# Notes on a Minibinder for a PRC-Barrel Domain Protein

## The surface being covered

The target is a PRC-barrel domain-containing protein from an unclassified Candidatus Bathyarchaeota, and the binder is a 92-residue minibinder. Structures and outcomes alike are computed here, not measured, so whether any of these designs really binds is unknown.

Target sequence: MKSKEFMDKDVYVEDEKIGKIKEIGIDPGDWKVTHLEVELTKDIAGSVLGARKGGVRNMLDTSALESGVARWTDRGLNIRVPKAELHAYLKPVVET

Starting binder sequence: GRVIELEVSEDKLSPVVEEFIRRVRELLRNEGKSLTVTEIVERLNKINREVFDENPEYGEYDGFQIWSERKDGISYIYALRGKVEIRITIRN

Computed backbone of the complex, before any changes:
Amino acid sequence: MKSKEFMDKDVYVEDEKIGKIKEIGIDPGDWKVTHLEVELTKDIAGSVLGARKGGVRNMLDTSALESGVARWTDRGLNIRVPKAELHAYLKPVVET
Amino acid sequence: GRVIELEVSEDKLSPVVEEFIRRVRELLRNEGKSLTVTEIVERLNKINREVFDENPEYGEYDGFQIWSERKDGISYIYALRGKVEIRITIRN
């Protein structure tokens, strides 16, 4: 799979677009992808996660893909949980 | 029974942040043992709107970002705004 096949793809929940994939995290030790960085829409950032403003990036751990909670579709990445539960799957990008 | 703890990362807080925390402590004291993690998050987002979004002095969208995590059977709810981090720890 090439990076352009998932970069800038839409992310959605319950048929609502919640953001776009803007970055991936890679573990430098084993070169495995650890997370996707999703830039959230203003509506989702403010109403569901309490985030400050639009353009907020959150991490989606690849364990969500491994478990089947997140699945690829023709429209992009679907997170298969209620919108109210997104707080358990998306967290702020940690600055080091 | 259920034990709920709240920790704040900073000692000096602005009045608006103190009001947010006051409301969160009141929520946890009154209803914390009866609400699910998701319900508490929903209530924190309501407090965000009441304290920040509906108050023009503090600017639009400048509330706490809220997320949760479960680790080793313990549930955590985090709220972050600038340098201020709040951690709610829920032990069963």

The binder covers a patch built from three stretches of the target: a turn running from G46 to K53, a helix contributing A84, E85 and H87, and a tail at K91 and P92. Target N58 and V56 lie within reach too.

Two binder elements do most of the work. On helix 2, T38 and V41 meet the target's A84 and H87, while N45 hydrogen-bonds to the backbone of V48 and G50. On strand 2, I66 and S68 pair backbone to backbone with target L49 and H87, the S68 side chain also bonds to H87, Q65 reaches N58, and W67 packs on K91 and P92. Each round below is compared with the baseline, the best-ranked design so far.

## Helix 2 over the G46–G50 turn

The first round combines E42T, N45K, F64E and S68F. It ranks far worse, and the baseline stays. In the baseline, N45 bonds to the turn and S68 bonds to target H87, while E42 and F64 make only light contact. The model of the variant has no reliable placement, so its new contacts can't be read. Two swaps add charge and one puts a bulky ring in place of a small polar residue, but nothing separates their effects.

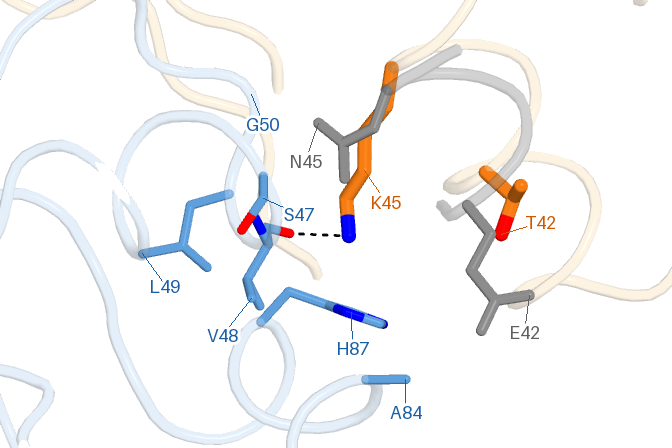
Binder swaps N45K and E42T near target V48, G50, A84 and H87, with the old side chains gray, the new ones orange and the target's residues blue. Here and below, any dashes link polar atoms that lie close in one sampled model; the discussion ignores those that don't recur across predictions.

Next come S9N, E10S, N45I and F52Y. This set ranks better and becomes the baseline. Only position 45 touches the target: N45's hydrogen bonds to the turn give way to I45 packing against V48, L49 and G50. Greasy contact probably suits this spot, though the other three swaps, all without steady contact, may contribute.

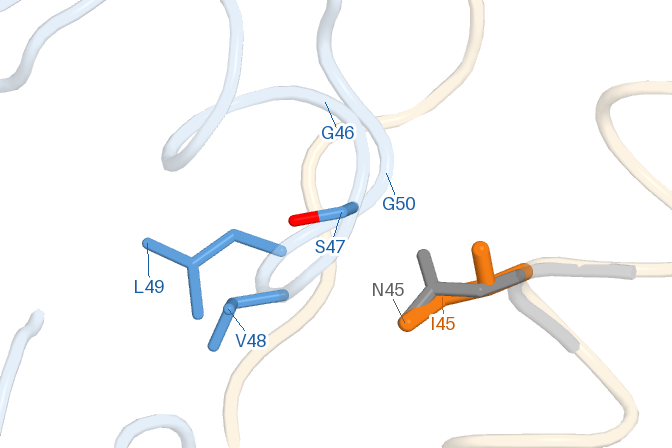
Binder swap N45I beside target V48, L49 and G50.

The following round carries S14D, F20R and I45R. The trio is predicted to bind more weakly, so I45 stays. R45 still packs on target V48 and G50 and adds a hydrogen bond to V48's backbone, but it gives up L49. A charged side chain likely pays a price where a greasy one sat. S14 and F20 touch nothing on the target, and their share is unknown.

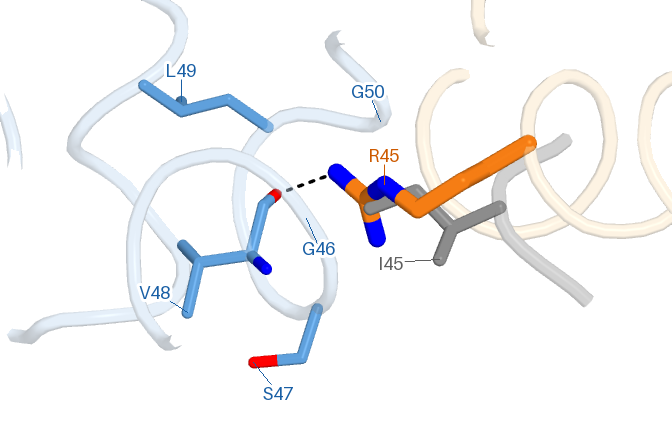
Binder swap I45R beside target V48, L49 and G50.

V41A, I45V and S68A are tried together. Predicted affinity decreases by a large margin, and the baseline holds. A41 still packs on target H87, V45 still packs on the turn, and A68 keeps its backbone pairing with H87. What disappears is the side-chain hydrogen bond from S68, along with T38's bond to H87 and its packing on A84. All three new side chains are smaller, so thinner packing and lost polar contact may both matter.

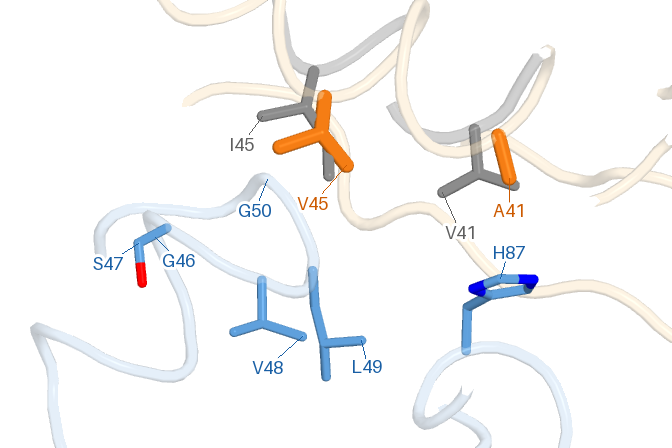
Binder swaps I45V and V41A beside target V48, L49, G50 and H87.

## The strand 2 edge and the R52 corner

This round swaps D62N, I66V and E69D. It ranks about level with the baseline, which is kept. V66 preserves the backbone pairing with target L49, and D69 preserves the salt bridge with K91. Position 62 brushes the target lightly both before and after. The likely reason for the small effect is that shape and charge are largely conserved where contact matters.

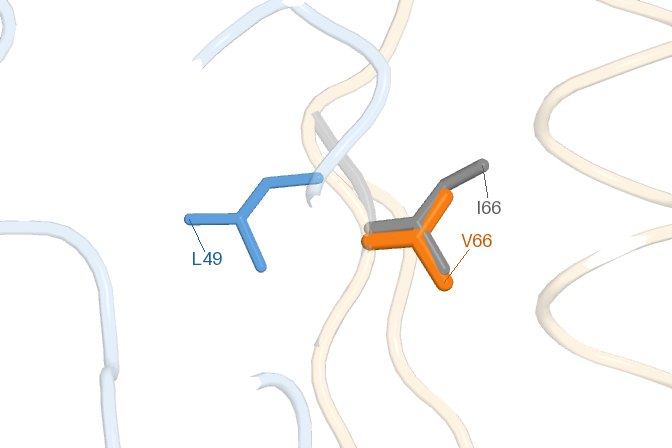
Binder swap I66V beside target L49.

N48D, G59A and G63E go in together. The combination is expected to enhance affinity, and it becomes the new baseline. N48 had bonded to the backbone of target G50; D48 instead forms a salt bridge with R52. E63 also lies lightly against R52, and binder Y52 now packs on it. Negative charge near the target's arginine is a plausible help, but the round doesn't say which swap matters most.

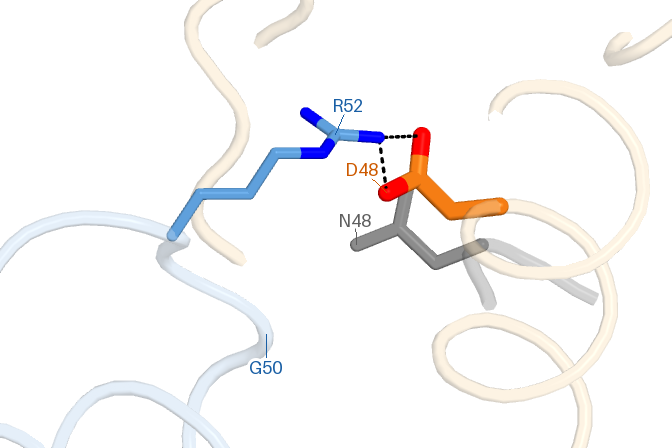
Binder swap N48D beside target G50 and R52.

V41F, D48G, Y52N and F64I form the next set. It ranks far worse and is dropped. The baseline has V41 packing on target H87, D48 and Y52 engaging R52, and F64 packing on G50. No trustworthy placement comes out for the variant, so its contacts stay unknown. Removing both the charge and the aromatic ring that face R52 may weaken that corner, but the other two swaps are equally open to blame.

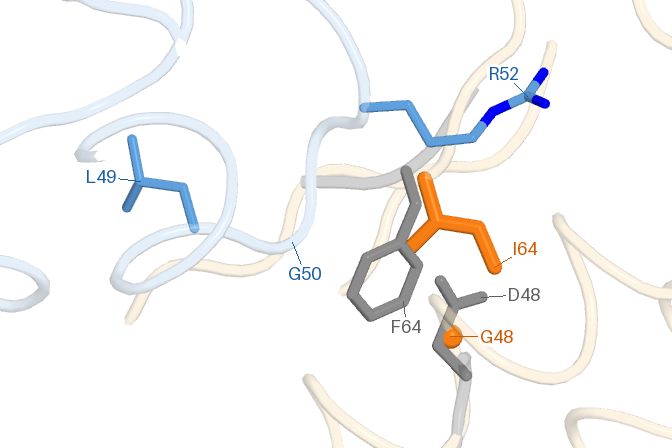
Binder swaps F64I and D48G beside target L49, G50 and R52.

## Helix 2 and strand 2 together

Here V41H, I45Y, W67Q and S68Q arrive at once. Binding is predicted to diminish greatly, so none is carried forward. The binder also settles in a different pose. H41 moves from target H87 to G50, Y45 reaches A51 and R52, Q67 leaves K91 to contact L49, P92 and N58, and Q68 pairs with L49 instead of H87. The new contacts are numerous yet don't compensate; with the whole pose shifted, no single swap can be held responsible.

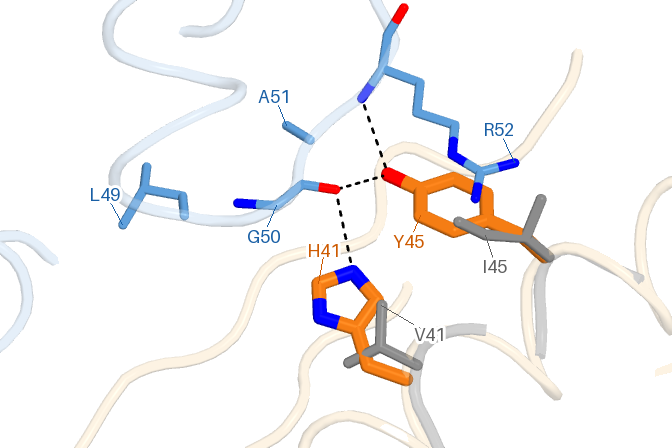
Binder swaps I45Y and V41H near target L49, G50, A51 and R52, with the old binder laid onto the new pose.

T38Y, D48E, Q65W and I66L are next. The result ranks far worse, leaving the baseline unchanged. E48 keeps the salt bridge with target R52, and L66 keeps its pairing with L49. The losses lie elsewhere: Y38 no longer bonds to H87, and W65 packs on V56 and P92 without Q65's hydrogen bond to N58. Trading polar partners for bulk is a likely cost, shared between positions 38 and 65 in some unknown proportion.

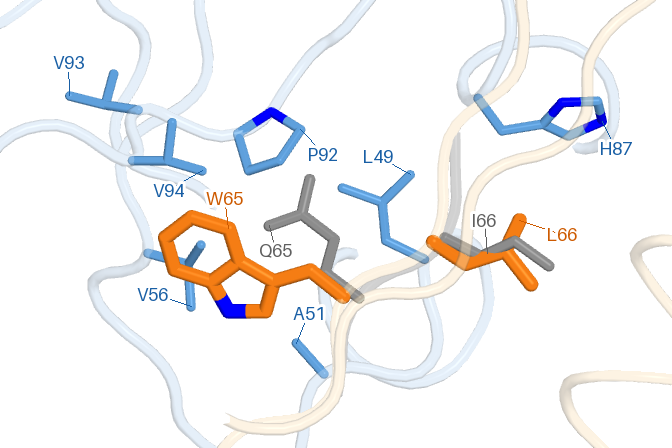
Binder swaps Q65W and I66L near target L49, V56 and P92.

The next combination is V41P, Y52D, I66V and E69R. Predicted affinity falls sharply, and the baseline remains. Before the swaps, V41 packs on target H87, Y52 packs on R52, and E69 forms a salt bridge with K91. The variant yields no dependable placement. R69 would set positive charge near positive K91, a plausible problem, but proline within helix 2 could also disturb the fold.

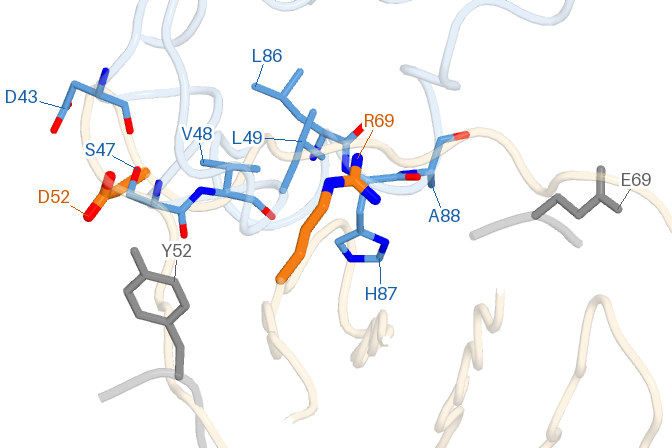
Binder swaps E69R and Y52D near target V48, L49 and H87, with the variant laid onto the earlier design's pose.

## The A84–H87 helix and the K91–P92 tail

E42Y and W67H make a smaller round. The pair ranks about the same, and the baseline is retained. E42 had only grazed target A84; Y42 packs on V48 and A84 and bonds to A84's backbone. H67 still packs on K91 and P92, as W67 did. The added contacts bring no clear predicted gain, and the contacts alone don't explain why.

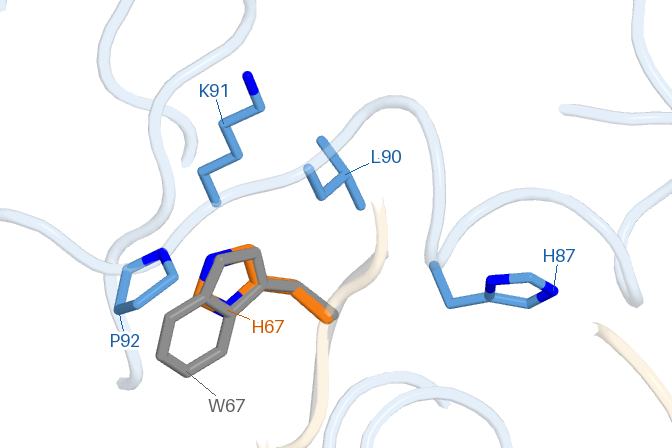
Binder swap W67H beside target K91 and P92.

R49F, Y52F, D62N and S68A follow. This variant is predicted to bind far more weakly and is set aside. In the baseline, R49 bonds to the backbone of target G46, Y52 packs on R52, D62's backbone bonds to R52, and S68 bonds to H87. The variant has no settled placement to compare. Three swaps remove polar or charged groups, which may hurt, but their effects stay tangled.

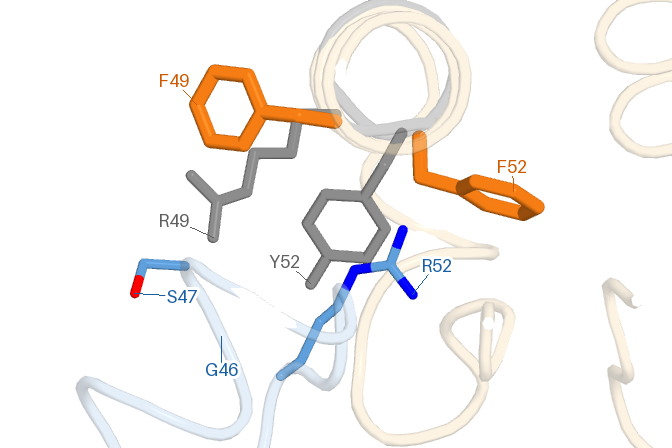
Binder swaps R49F and Y52F near target G46 and R52, with the variant laid onto the earlier design's pose.

## Behind the contact face and back to R52

V17I, L44A and V51I all fall at positions without steady target contact. Together they rank about the same, so the baseline stays. Nothing changes at these three positions as far as the target is concerned, which fits the flat result.

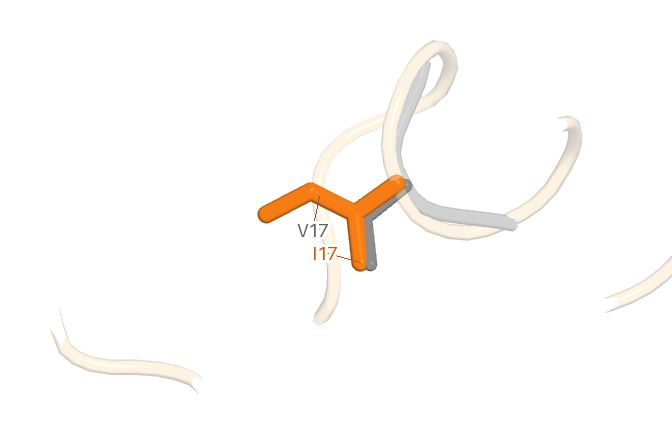
Binder swap V17I, with no target residue close enough to be drawn.

I45T and F64W are paired next. The pair ranks far worse and is not kept. T45 only grazes target V48 and G50, where I45 had packed on L49 and G50. W64 touches the turn lightly, while E63 gains contacts with A51 and R52. Threonine is smaller and more polar than isoleucine, so weaker greasy packing is a likely factor, though F64W may share the cost.

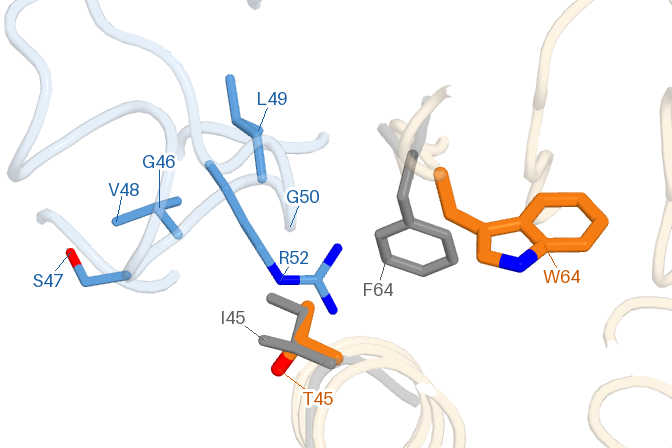
Binder swaps I45T and F64W near target V48, L49, G50 and R52.

R29E and Y52L come together. The outcome ranks worse, and the baseline persists. Position 29 has no steady target contact in either design. Y52 packs on target R52, whereas L52 does not reach it. Losing an aromatic partner for the arginine is the likeliest reading, but the charge reversal at position 29 isn't tested alone.

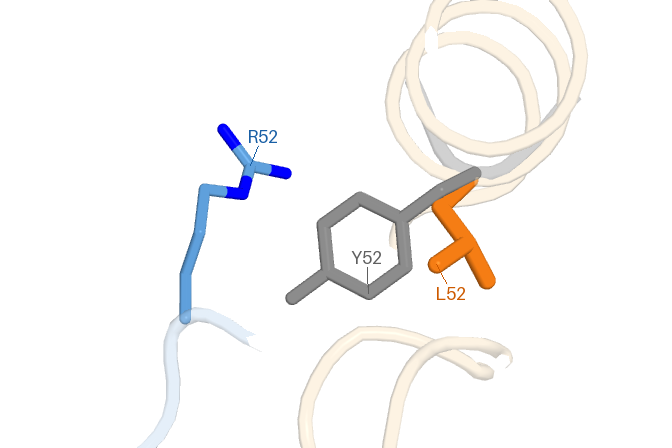
Binder swap Y52L beside target R52.

D11S and R81I are swapped together. The design ranks better and becomes the baseline. R81 had placed positive charge close to target R52; I81 makes no steady contact. R49 now also bonds to G50's backbone, and Y58 packs on R52. Easing like-charge repulsion probably helps, although D11S, away from the target, can't be excluded.

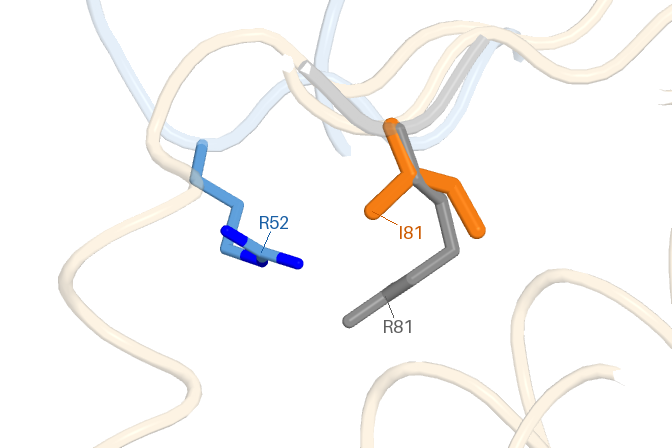
Binder swap R81I near target R52.

## The Y61–Q65 stretch and its neighbors

T38I, Y61D, D62E and Q65Y make up this round. It ranks far worse, and the baseline stands. I38 loses the hydrogen bond to target H87 and packs on E85. Y65 packs on V56 and P92 but gives up N58 and L49. The backbone bond to R52 passes from position 61 to 62, and Y58 loses its packing there. Lost polar contacts are a reasonable suspect, with no way to divide the cost.

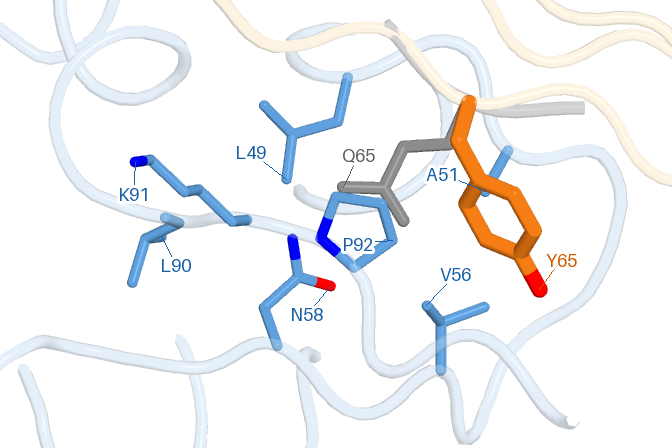
Binder swap Q65Y near target L49, V56, N58 and P92.

The overall best is therefore the design carrying D11S and R81I on top of the earlier gains. It ranks far better than the starting design.

Final binder sequence: GRVIELEVNSSKLSPVVEEFIRRVRELLRNEGKSLTVTEIVERLIKIDREVYDENPEYAEYDEFQIWSERKDGISYIYALIGKVEIRITIRN

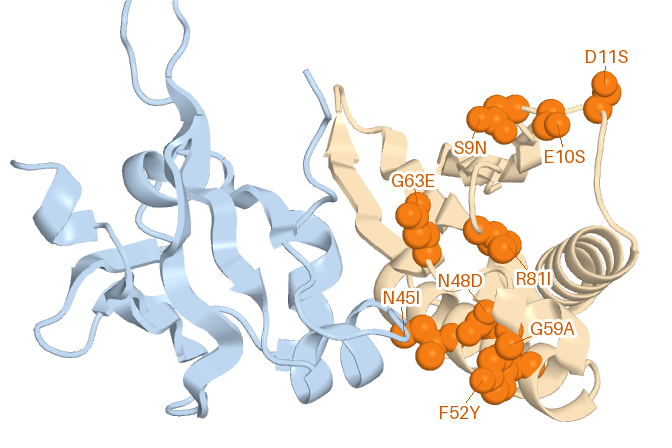
The whole final complex, with the target pale blue, the binder pale orange, and side chains that differ from the start shown as orange spheres.

## What this target wants from a binder

Over the target's V48–G50 turn, the predictions favor a mid-sized greasy side chain at binder position 45. Isoleucine is the best seen; arginine, valine, tyrosine and threonine all appear in lower-ranked sets. Nearby, V41 packs on target H87, and every set replacing it ranks far worse, though never as a lone swap.

Around target R52, the predictions favor negative charge at position 48 and an aromatic ring at 52, with positive charge kept away from position 81. Tyrosine at 52 has the best support, but phenylalanine was only replaced or introduced in company.

Along strand 2, polar side chains look valuable at 65, for target N58, and at 68, for H87. Larger aromatics at 65 and every replacement at 68 accompany large predicted losses. T38's bond to H87 also seems worth keeping. Position 66 tolerates valine in one gentle set, and position 69 favors an acid facing K91. At 67, tryptophan or histidine can pack on K91 and P92.

The patterns to avoid are charge in the greasy turn contact, positive charge beside R52 or K91, and bulk that costs a hydrogen bond. Most swaps were tested in groups, so these remain leanings of the predictions, not isolated effects.